# Fitting a minibinder to FliM

This site on the flagellar motor switch protein FliM, from Acidithiobacillus, mixes aromatic side chains with charged groups and loop backbone. A binder has to cover nonpolar surface without leaving buried polar groups short of partners.

Target sequence: MRRGGGGGGQGRGQGGIRFGNEPGMRPAGMSLADEESMEQRMLAGTGNTDKRARHQHDQEVFHTLLRHHDQIQRELTRLPDGIRSLTTSANPEIVGLLHDHVPAMHHRLEENFGLRFWDPAFPEIFAQREKVRMEVTLVPNGVLVEETSEDPNVVILIQAHGIVVNLFVQRGFAQAQEVSPLPDNYQRVLGG

Starting minibinder, 86 residues: MRIADVTARAFQVGDQLRVVLTITLDDGRRVYANFLPDEDGIYVDMVMGGPDPDDDLDDDNFTPRQLRRIKRRARRAARRWRRENA

The predicted pose of the binder on its target:
């Protein structure tokens, strides 16, 4: 983003800033004004507004997919050096969210923009990112992903994580509340 | 709802240091946030709920006042961490 001016001015200010809550938002007037006020205070004095907006968007998409997990199908194939997964839905709105979410996760991995570091598998996935080859193909009803590695230790992690993603599809928020145990035979690279 | 505890744990991943804040609420829920010490700002990750695994954990589960309190406490904790580890 900072490489050159995209049309219009840089650091383009948002519409009006509201401090002090106004009543009457949503039925109780509760969340919209306070969310905007919190967002403005969180953004004050920062130079990484685009990263926070990306994180919030990615989180909203992820939560929406979790809420509608029962409309998602997933087929996981174990490969000698990784996994191949096909994640689909009969609902075009869910397909659109998959087309947003999966490439966004790929980009986060490439740029080391971590997430879920409270869940022990995720810091390991990001620590191993340079050894993960991830190929994402958008298809009409979903997303096809191949994740592979030349490092057998990383293959163990890739395959374990693929199973956890199956659980997200099967259990939605019930799984999202749980940590992802690392396999006993996986050699961690981050210290405890 | 009150905030019962806030802890911080740092992760060095490649050339980037990321700090995870765990905010424990007195109703058993937890809020995870994180930040990079060399950047301003905080990312709120997820709210974890108590014994109901089917709860929708998105931001709509809190009142605006509760969200403001949580985000303000996360910001304060990050500032403290930066001062103590600068």
């Amino acid at each position: 983003m900072r490489r050159g001016g995209g049309g219009g001015g840089q650091g383009r200010g948002q519409g009006g800033i509201r401090f002090g809550n106004e009543p009457g938002m949503r039925p109780a007037g509760m969340s919209l004004a306070d969310e905007e006020s919190m967002e403005q205070r969180m953004l004050a004095g920062t130079g990484n507004t685009d990263k926070r907006a990306r994180h919030q968007h990615d989180q909203e998409v992820f939560h929406t997919l979790l809420r509608h997990h029962d409309q998602i199908q997933r087929e996981l194939t174990r490969l000698p050096d990784g996994i191949r997964s096909l994640t689909t839905s009969a609902n075009p709105e869910i397909v659109g969210l998959l087309h947003d979410h999966v490439p966004a996760m790929h980009h986060r991995l490439e740029e080391n923009f971590g997430l879920r570091f409270w869940d022990p598998a995720f810091p390991e996935i990001f620590a191993q990112r340079e050894k993960v080859r991830m190929e994402v193909t958008l298809v009409p009803n979903g997303v096809l992903v191949e994740e592979t590695s030349e490092d057998p230790n990383v293959v163990i992690l890739i395959q374990a994580h693929g199973i956890v993603v199956n659980l997200f599809v099967q259990r939605g928020f019930a799984q999202a509340q749980e940590v992802s145990p690392l396999p006993d035979n996986y050699q961690r690279v981050l210290g405890g | 709802m009150r905030i019962a505890d806030v802890t911080a744990r740092a992760f060095q991943v490649g050339d980037q240091l990321r700090v995870v804040l765990t905010i424990t609420l007195d109703d058993g829920r937890r809020v995870y946030a994180n930040f990079l010490p060399d950047e301003d700002g905080i990312y709120v990750d997820m709210v974890m709920g108590g014994p109901d695994p089917d709860d929708d954990l998105d931001d709509d589960n809190f009142t605006p006042r509760q969200l403001r309190r949580i985000k303000r406490r996360a910001r304060r904790a990050a500032r403290r961490w930066r001062r103590e580890n600068a």

All structures and binding effects here are computed, not measured. Each round makes substitutions in the binder and compares the variant with the current lead, initially the starting design.

## The binder's sheet and its surroundings

Round 1 puts tryptophan in place of Val20, a second-strand residue with no lasting target contact. Per the model, this probably impairs recognition severely. No reliable pose emerges, perhaps because the indole is too bulky here.

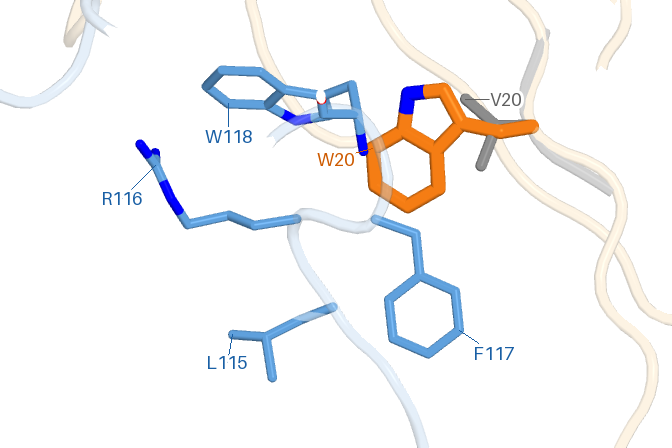
Tryptophan (orange) in place of Val20 (gray), overlaid on the earlier pose, with target Leu115, Arg116, Phe117 and Trp118 in blue. In every panel, a dashed line is a polar contact in that particular model; the description keeps to bonds found in a majority of the models.

Round 2 combines histidine in place of Asp15, lysine in place of Asp56 and arginine in place of Pro64. Loop residue Asp15 grazes target Asn112; Asp56 in a loop and Pro64 in the first helix hold no contact. The variant is predicted to be far less able to bind. It cannot be placed reliably, and the contacts do not say why.

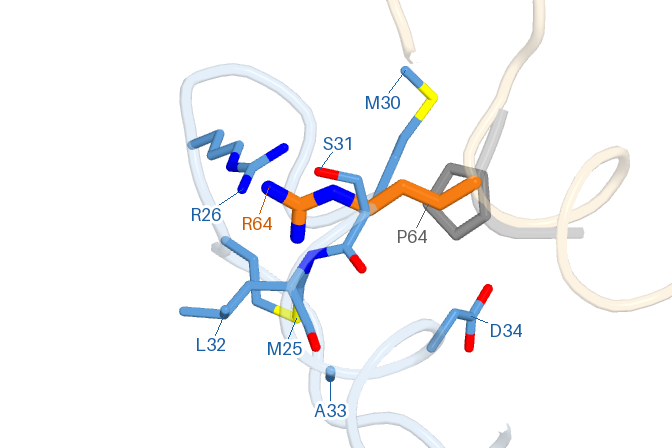
Arginine in place of Pro64, overlaid on the earlier pose, with target residues including Arg26, Met30 and Asp34.

Round 3 tries glutamine in place of Tyr43, on the fourth strand and without a steady target partner. In the model, this seems strongly unfavorable to binding. Glutamine also finds no partner and the binder sits differently, suggesting an indirect effect.

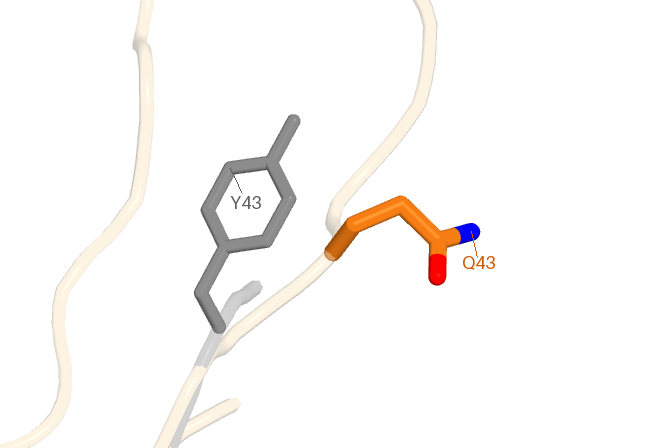
Glutamine in place of Tyr43, with the old binder overlaid on the new pose.

Round 4 puts histidine in place of Tyr32, a third-strand residue with no persistent target contact. Per the model, recognition probably improves greatly. The pose shifts, His32 rests against target Trp118, and binder Val13 reaches target Leu190. The smaller ring may let the sheet settle closer. This variant becomes the current lead.

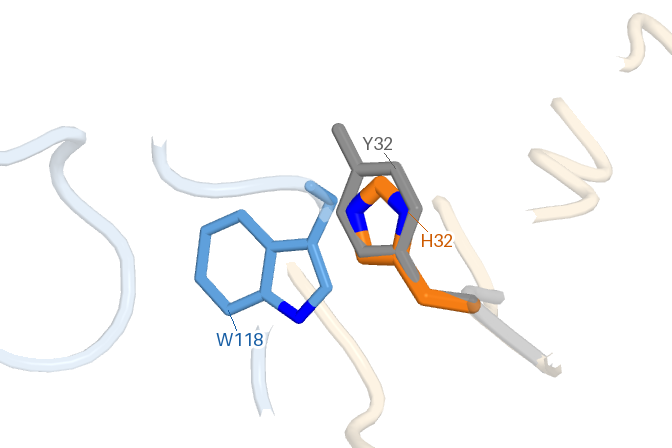
Histidine in place of Tyr32, with target Trp118.

Round 5 tries asparagine in place of Val13. This first-strand valine lies against target Phe117, Phe126, Ala127 and Leu190, and its backbone hydrogen-bonds to target Asn112. The variant is expected to bind far less well. No dependable pose remains, plausibly because burying an amide among nonpolar groups strips its water without compensation.

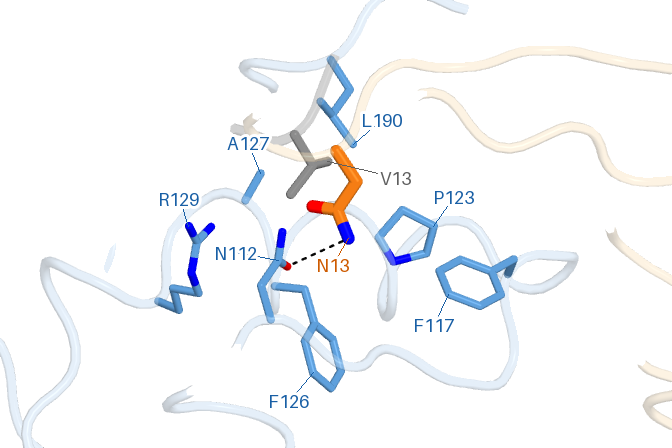
Asparagine in place of Val13, with target residues including Phe117, Phe126, Ala127 and Leu190.

Round 6 puts threonine in place of Met48, which touches target Trp118 and Gln177 from the fourth strand. The substitution seems favorable to predicted binding. Threonine keeps both partners, while binder Asp45 gains contact with target Trp118 and loses a hydrogen bond to target His55. A beta-branched residue may steady the strand. Thr48 joins His32 in the current lead.

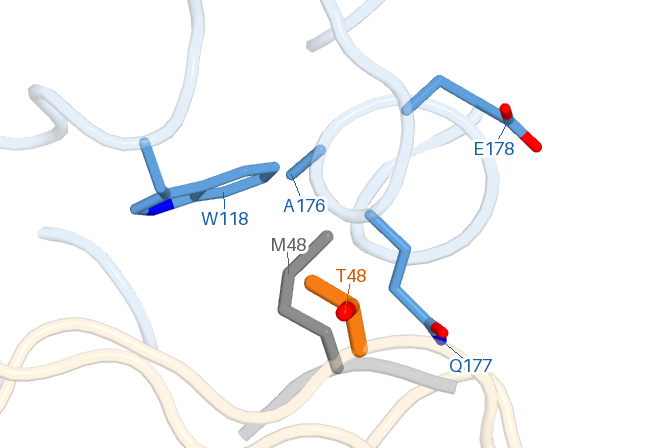
Threonine in place of Met48, with target Trp118, Ala176, Gln177 and Glu178.

## The acidic loop and the strands

Round 7 combines glycine in place of Asp52, valine in place of Pro53 and leucine in place of Asp56. In this loop, the Asp52 backbone hydrogen-bonds to target Gln177, and Pro53 meets target Phe173 and Ala174. Asp56 hydrogen-bonds to the target's His63, touches its Phe173 and forms a salt bridge with its Arg67. Per the model, recognition probably suffers greatly. The binder sits differently, with none of the new residues engaged. Exchanging proline and adding glycine may loosen the loop, though no substitution is isolated.

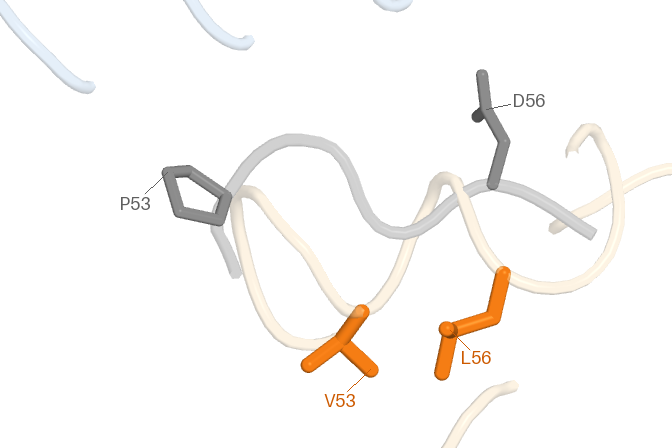
Leucine in place of Asp56 and valine in place of Pro53, with the old binder overlaid on the new pose.

Round 8 puts methionine in place of His32, glutamine in place of Ile42 and glutamate in place of Tyr43, all in the sheet. His32 contacts target Trp118, Ile42 grazes target Arg52, and Tyr43 now lies against target Lys51, Arg52, His55 and Phe113. The variant is predicted to be far less able to bind. No trustworthy pose results; lost ring packing is one possible cause.

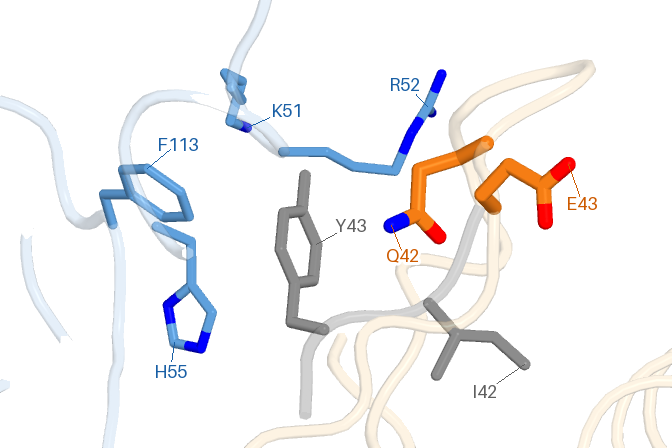
Glutamate in place of Tyr43 and glutamine in place of Ile42, overlaid on the earlier pose, with target Lys51, Arg52, His55 and Phe113.

Round 9 combines tyrosine in place of Arg18, glutamate in place of Asp55 and isoleucine in place of Asp56. Second-strand Arg18 touches target Gly114 and Phe117, Asp55 brushes target Gln177, and Asp56 engages target His63, Arg67 and Phe173. Together they seem favorable to modelled binding.

In a shifted pose, Tyr18 keeps arginine's contacts and hydrogen-bonds to target Asn112 and the backbone of Asn112 and Gly114. Glu55 grazes target His63, while Ile56 rests on target Glu60 and His63. Binder Asp15 and Asn34 gain hydrogen bonds to target Asn112 and Gly114, respectively, though binder Asp45, Met46 and Gly49 lose interactions. Better pairing with the target loop may outweigh the lost salt bridge, but credit belongs to the set, which enters the current lead.

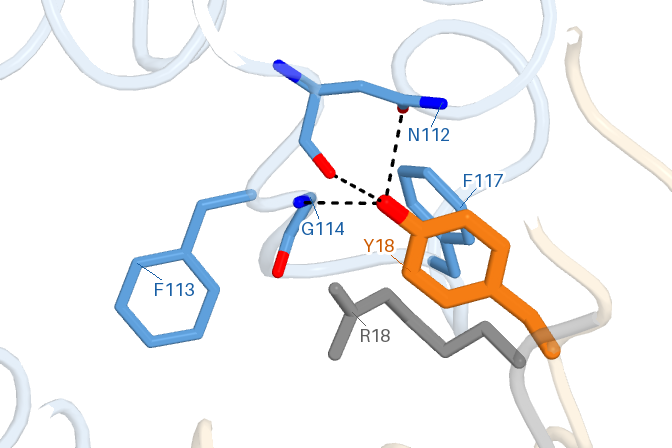
Tyrosine in place of Arg18, with target Asn112, Phe113, Gly114 and Phe117.

Round 10 tries serine in place of Asp58, a loop residue hydrogen-bonded to target Gln56. Per the model, recognition probably stays intact. Serine only brushes Gln56, so that bond may be worth little. The current lead keeps aspartate.

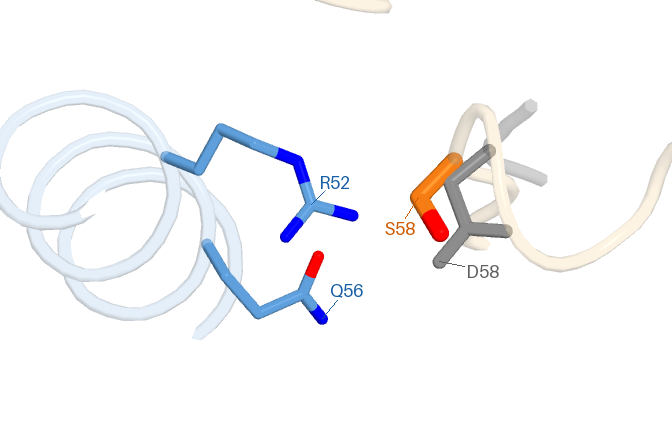
Serine in place of Asp58, with target Arg52 and Gln56.

## Around the target's aromatic residues

Round 11 puts histidine in place of Asp15, serine in place of Thr48 and serine in place of Gly49. Asp15 hydrogen-bonds to target Asn112, Thr48 touches target Trp118 and Gln177, and loop residue Gly49 grazes Gln177. The variant is expected to bind less well. The new residues make only glancing contacts, and binder Asp54 loses a hydrogen bond to target His63. Losing threonine's packing against Trp118 may contribute.

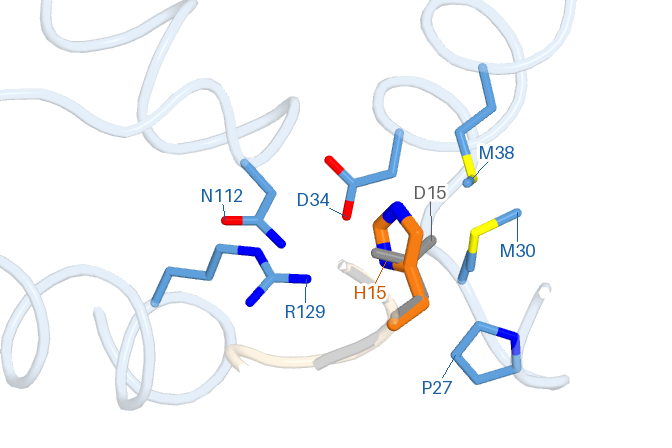
Histidine in place of Asp15, with the old binder overlaid on the new pose and target residues including Asn112 and Arg129.

Round 12 combines glutamate in place of Arg9, isoleucine in place of Phe11 and glutamate in place of Pro53. On the first strand, Arg9 meets target Gly192 and Phe11 covers target Phe117, Pro123 and Leu190; Pro53 touches target Phe173. The set seems unfavorable to predicted binding. The pose shifts: Glu9 disengages, Ile11 keeps only Pro123, and Glu53 skims the surface. Other contacts are both gained and lost, leaving the cause unresolved.

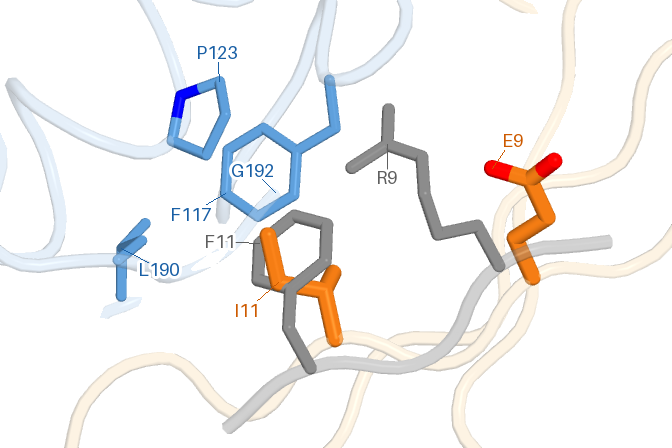
Isoleucine in place of Phe11 and glutamate in place of Arg9, with target Phe117, Pro123, Leu190 and Gly192.

Round 13 puts isoleucine in place of Phe11, phenylalanine in place of Met46 and glutamine in place of Ile56. Phe11 has the partners just described, fourth-strand Met46 touches target Trp118 and Ala176, and Ile56 meets target Glu60 and His63. Per the model, recognition is probably impaired. Ile11 keeps only target Pro123, Gln56 touches target His63 and Phe173, and Phe46 adds target Phe62, Leu66, Phe173 and Gln177. The pose shifts and binder Asp15 and Asn34 lose their hydrogen bonds, so broader packing here may come with a poorer overall fit.

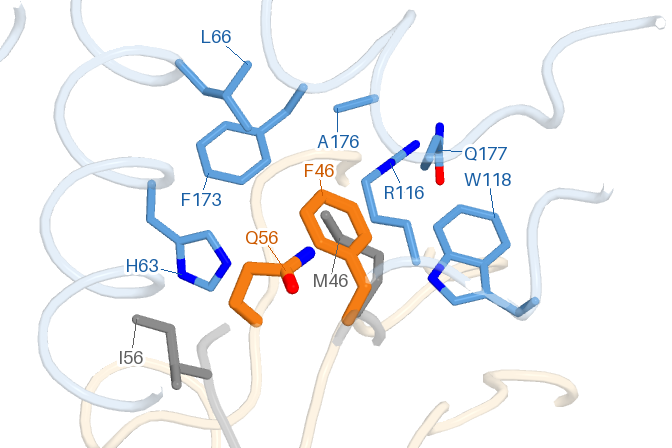
Phenylalanine in place of Met46 and glutamine in place of Ile56, with target residues including His63, Leu66, Trp118 and Phe173.

## Around target Asn112, Phe117 and Gln56

Round 14 tries threonine in place of Asp15, which hydrogen-bonds to target Asn112. The variant is predicted to bind about equally well and is not retained. Threonine holds no contact, suggesting that the bond is dispensable.

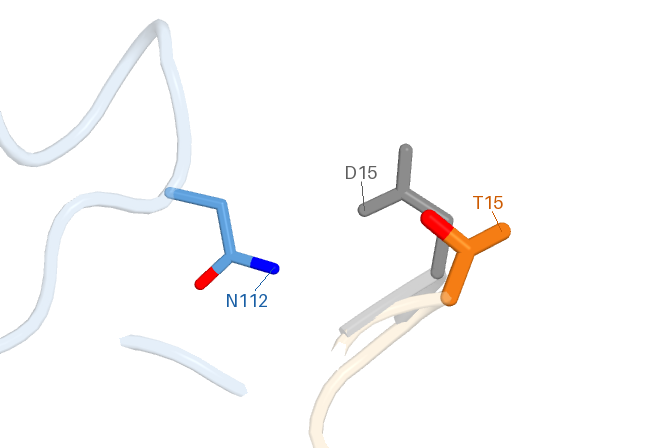
Threonine in place of Asp15, with target Asn112.

Round 15 puts leucine in place of Gln16, a second-strand residue hydrogen-bonded to the backbone of target Asn112. This seems inconsequential for computed binding. Leucine leans on Asn112 and binder Pro53 reaches target Gln177, perhaps offsetting the hydrogen bonds lost here and at binder Asn34. Gln16 stays.

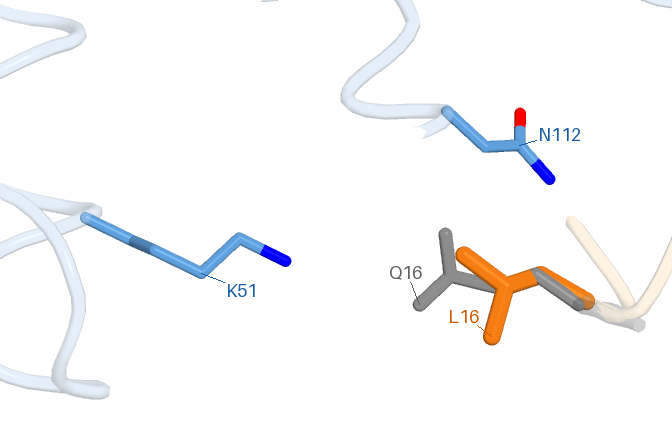
Leucine in place of Gln16, with target Lys51 and Asn112.

Round 16 tries tyrosine in place of Phe11, which covers target Phe117, Pro123 and Leu190. Per the model, recognition is probably preserved. Tyrosine keeps only Pro123, as isoleucine does, so those lost contacts alone do not explain rounds 12 and 13. Phe11 stays.

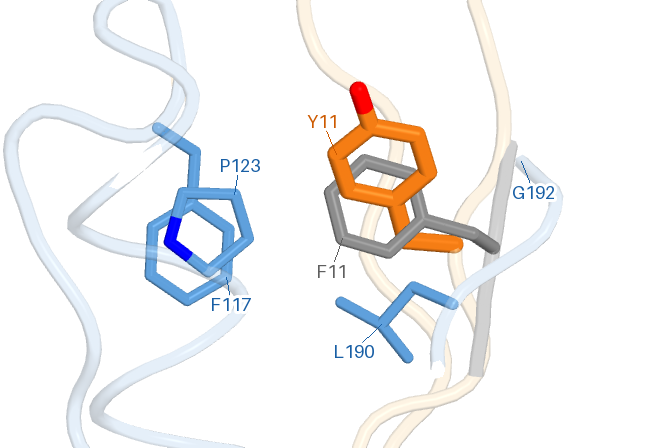
Tyrosine in place of Phe11, with the old binder overlaid on the new pose and target Phe117, Pro123, Leu190 and Gly192.

Round 17 puts histidine in place of Asn34, which touches target Phe117 and hydrogen-bonds to the target's Gly114 backbone from the third strand. The variant is expected to be about as able to bind. Histidine loses the packing but keeps the bond, which may suffice. The current lead is unchanged.

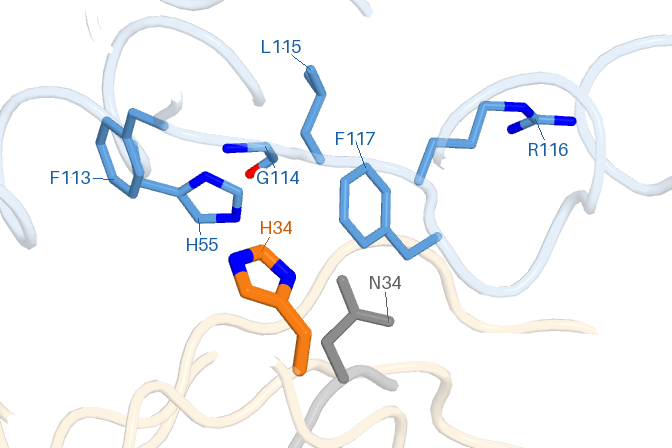
Histidine in place of Asn34, with target residues including Gly114 and Phe117.

Round 18 tries threonine in place of Asp58, the hydrogen-bond partner of target Gln56. This seems to matter little for predicted binding, and Asp58 stays. Threonine has no lasting contact; as with serine, water may replace the lost bond.

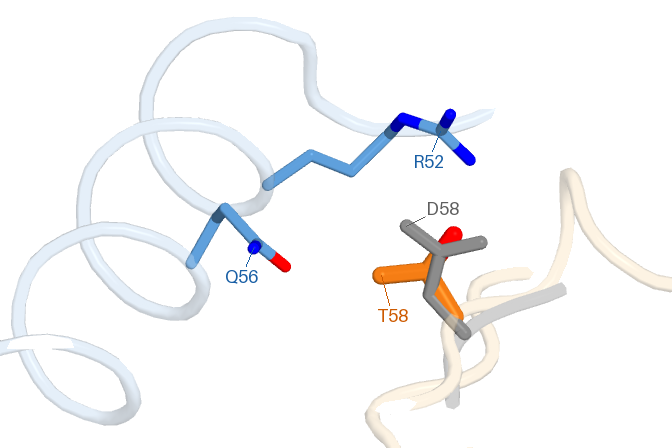
Threonine in place of Asp58, with target Arg52 and Gln56.

## The whole interface

The best design is the round 9 variant, carrying Tyr18, His32, Thr48, Glu55 and Ile56. It is predicted to bind far better than the start, with a confidently modelled interface.

Its sequence: MRIADVTARAFQVGDQLYVVLTITLDDGRRVHANFLPDEDGIYVDMVTGGPDPDEILDDDNFTPRQLRRIKRRARRAARRWRRENA

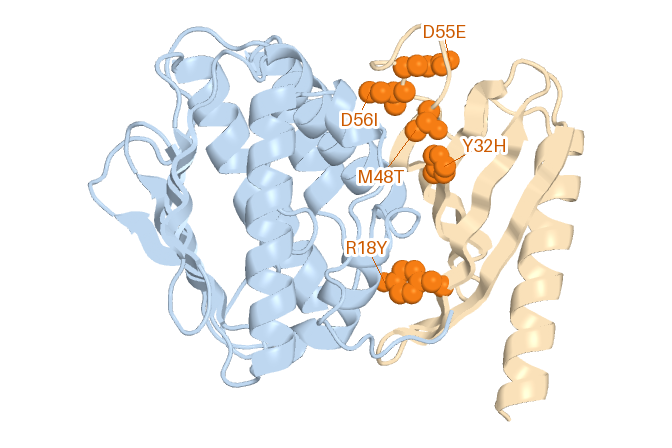
The final complex, with the target pale blue, the binder pale orange and side chains that differ from the start as orange spheres.

The predictions favor a sheet that covers target Phe117 and Trp118 with modestly sized side chains: nonpolar valine at binder positions 13 and 20, histidine at 32 and threonine at 48. They also favor a hydrogen-bonding tyrosine at 18 along with Glu55 and Ile56, tested only together, and retaining aromatic Tyr43. Binder position 11 accepts phenylalanine or tyrosine, while 15, 16, 34 and 58 tolerate the single substitutions tried.

The predictions argue against an amide at 13 or 43 and great bulk at 20. Combinations that replace binder Pro53 or put isoleucine at 11 also fare poorly, although no single substitution can be blamed.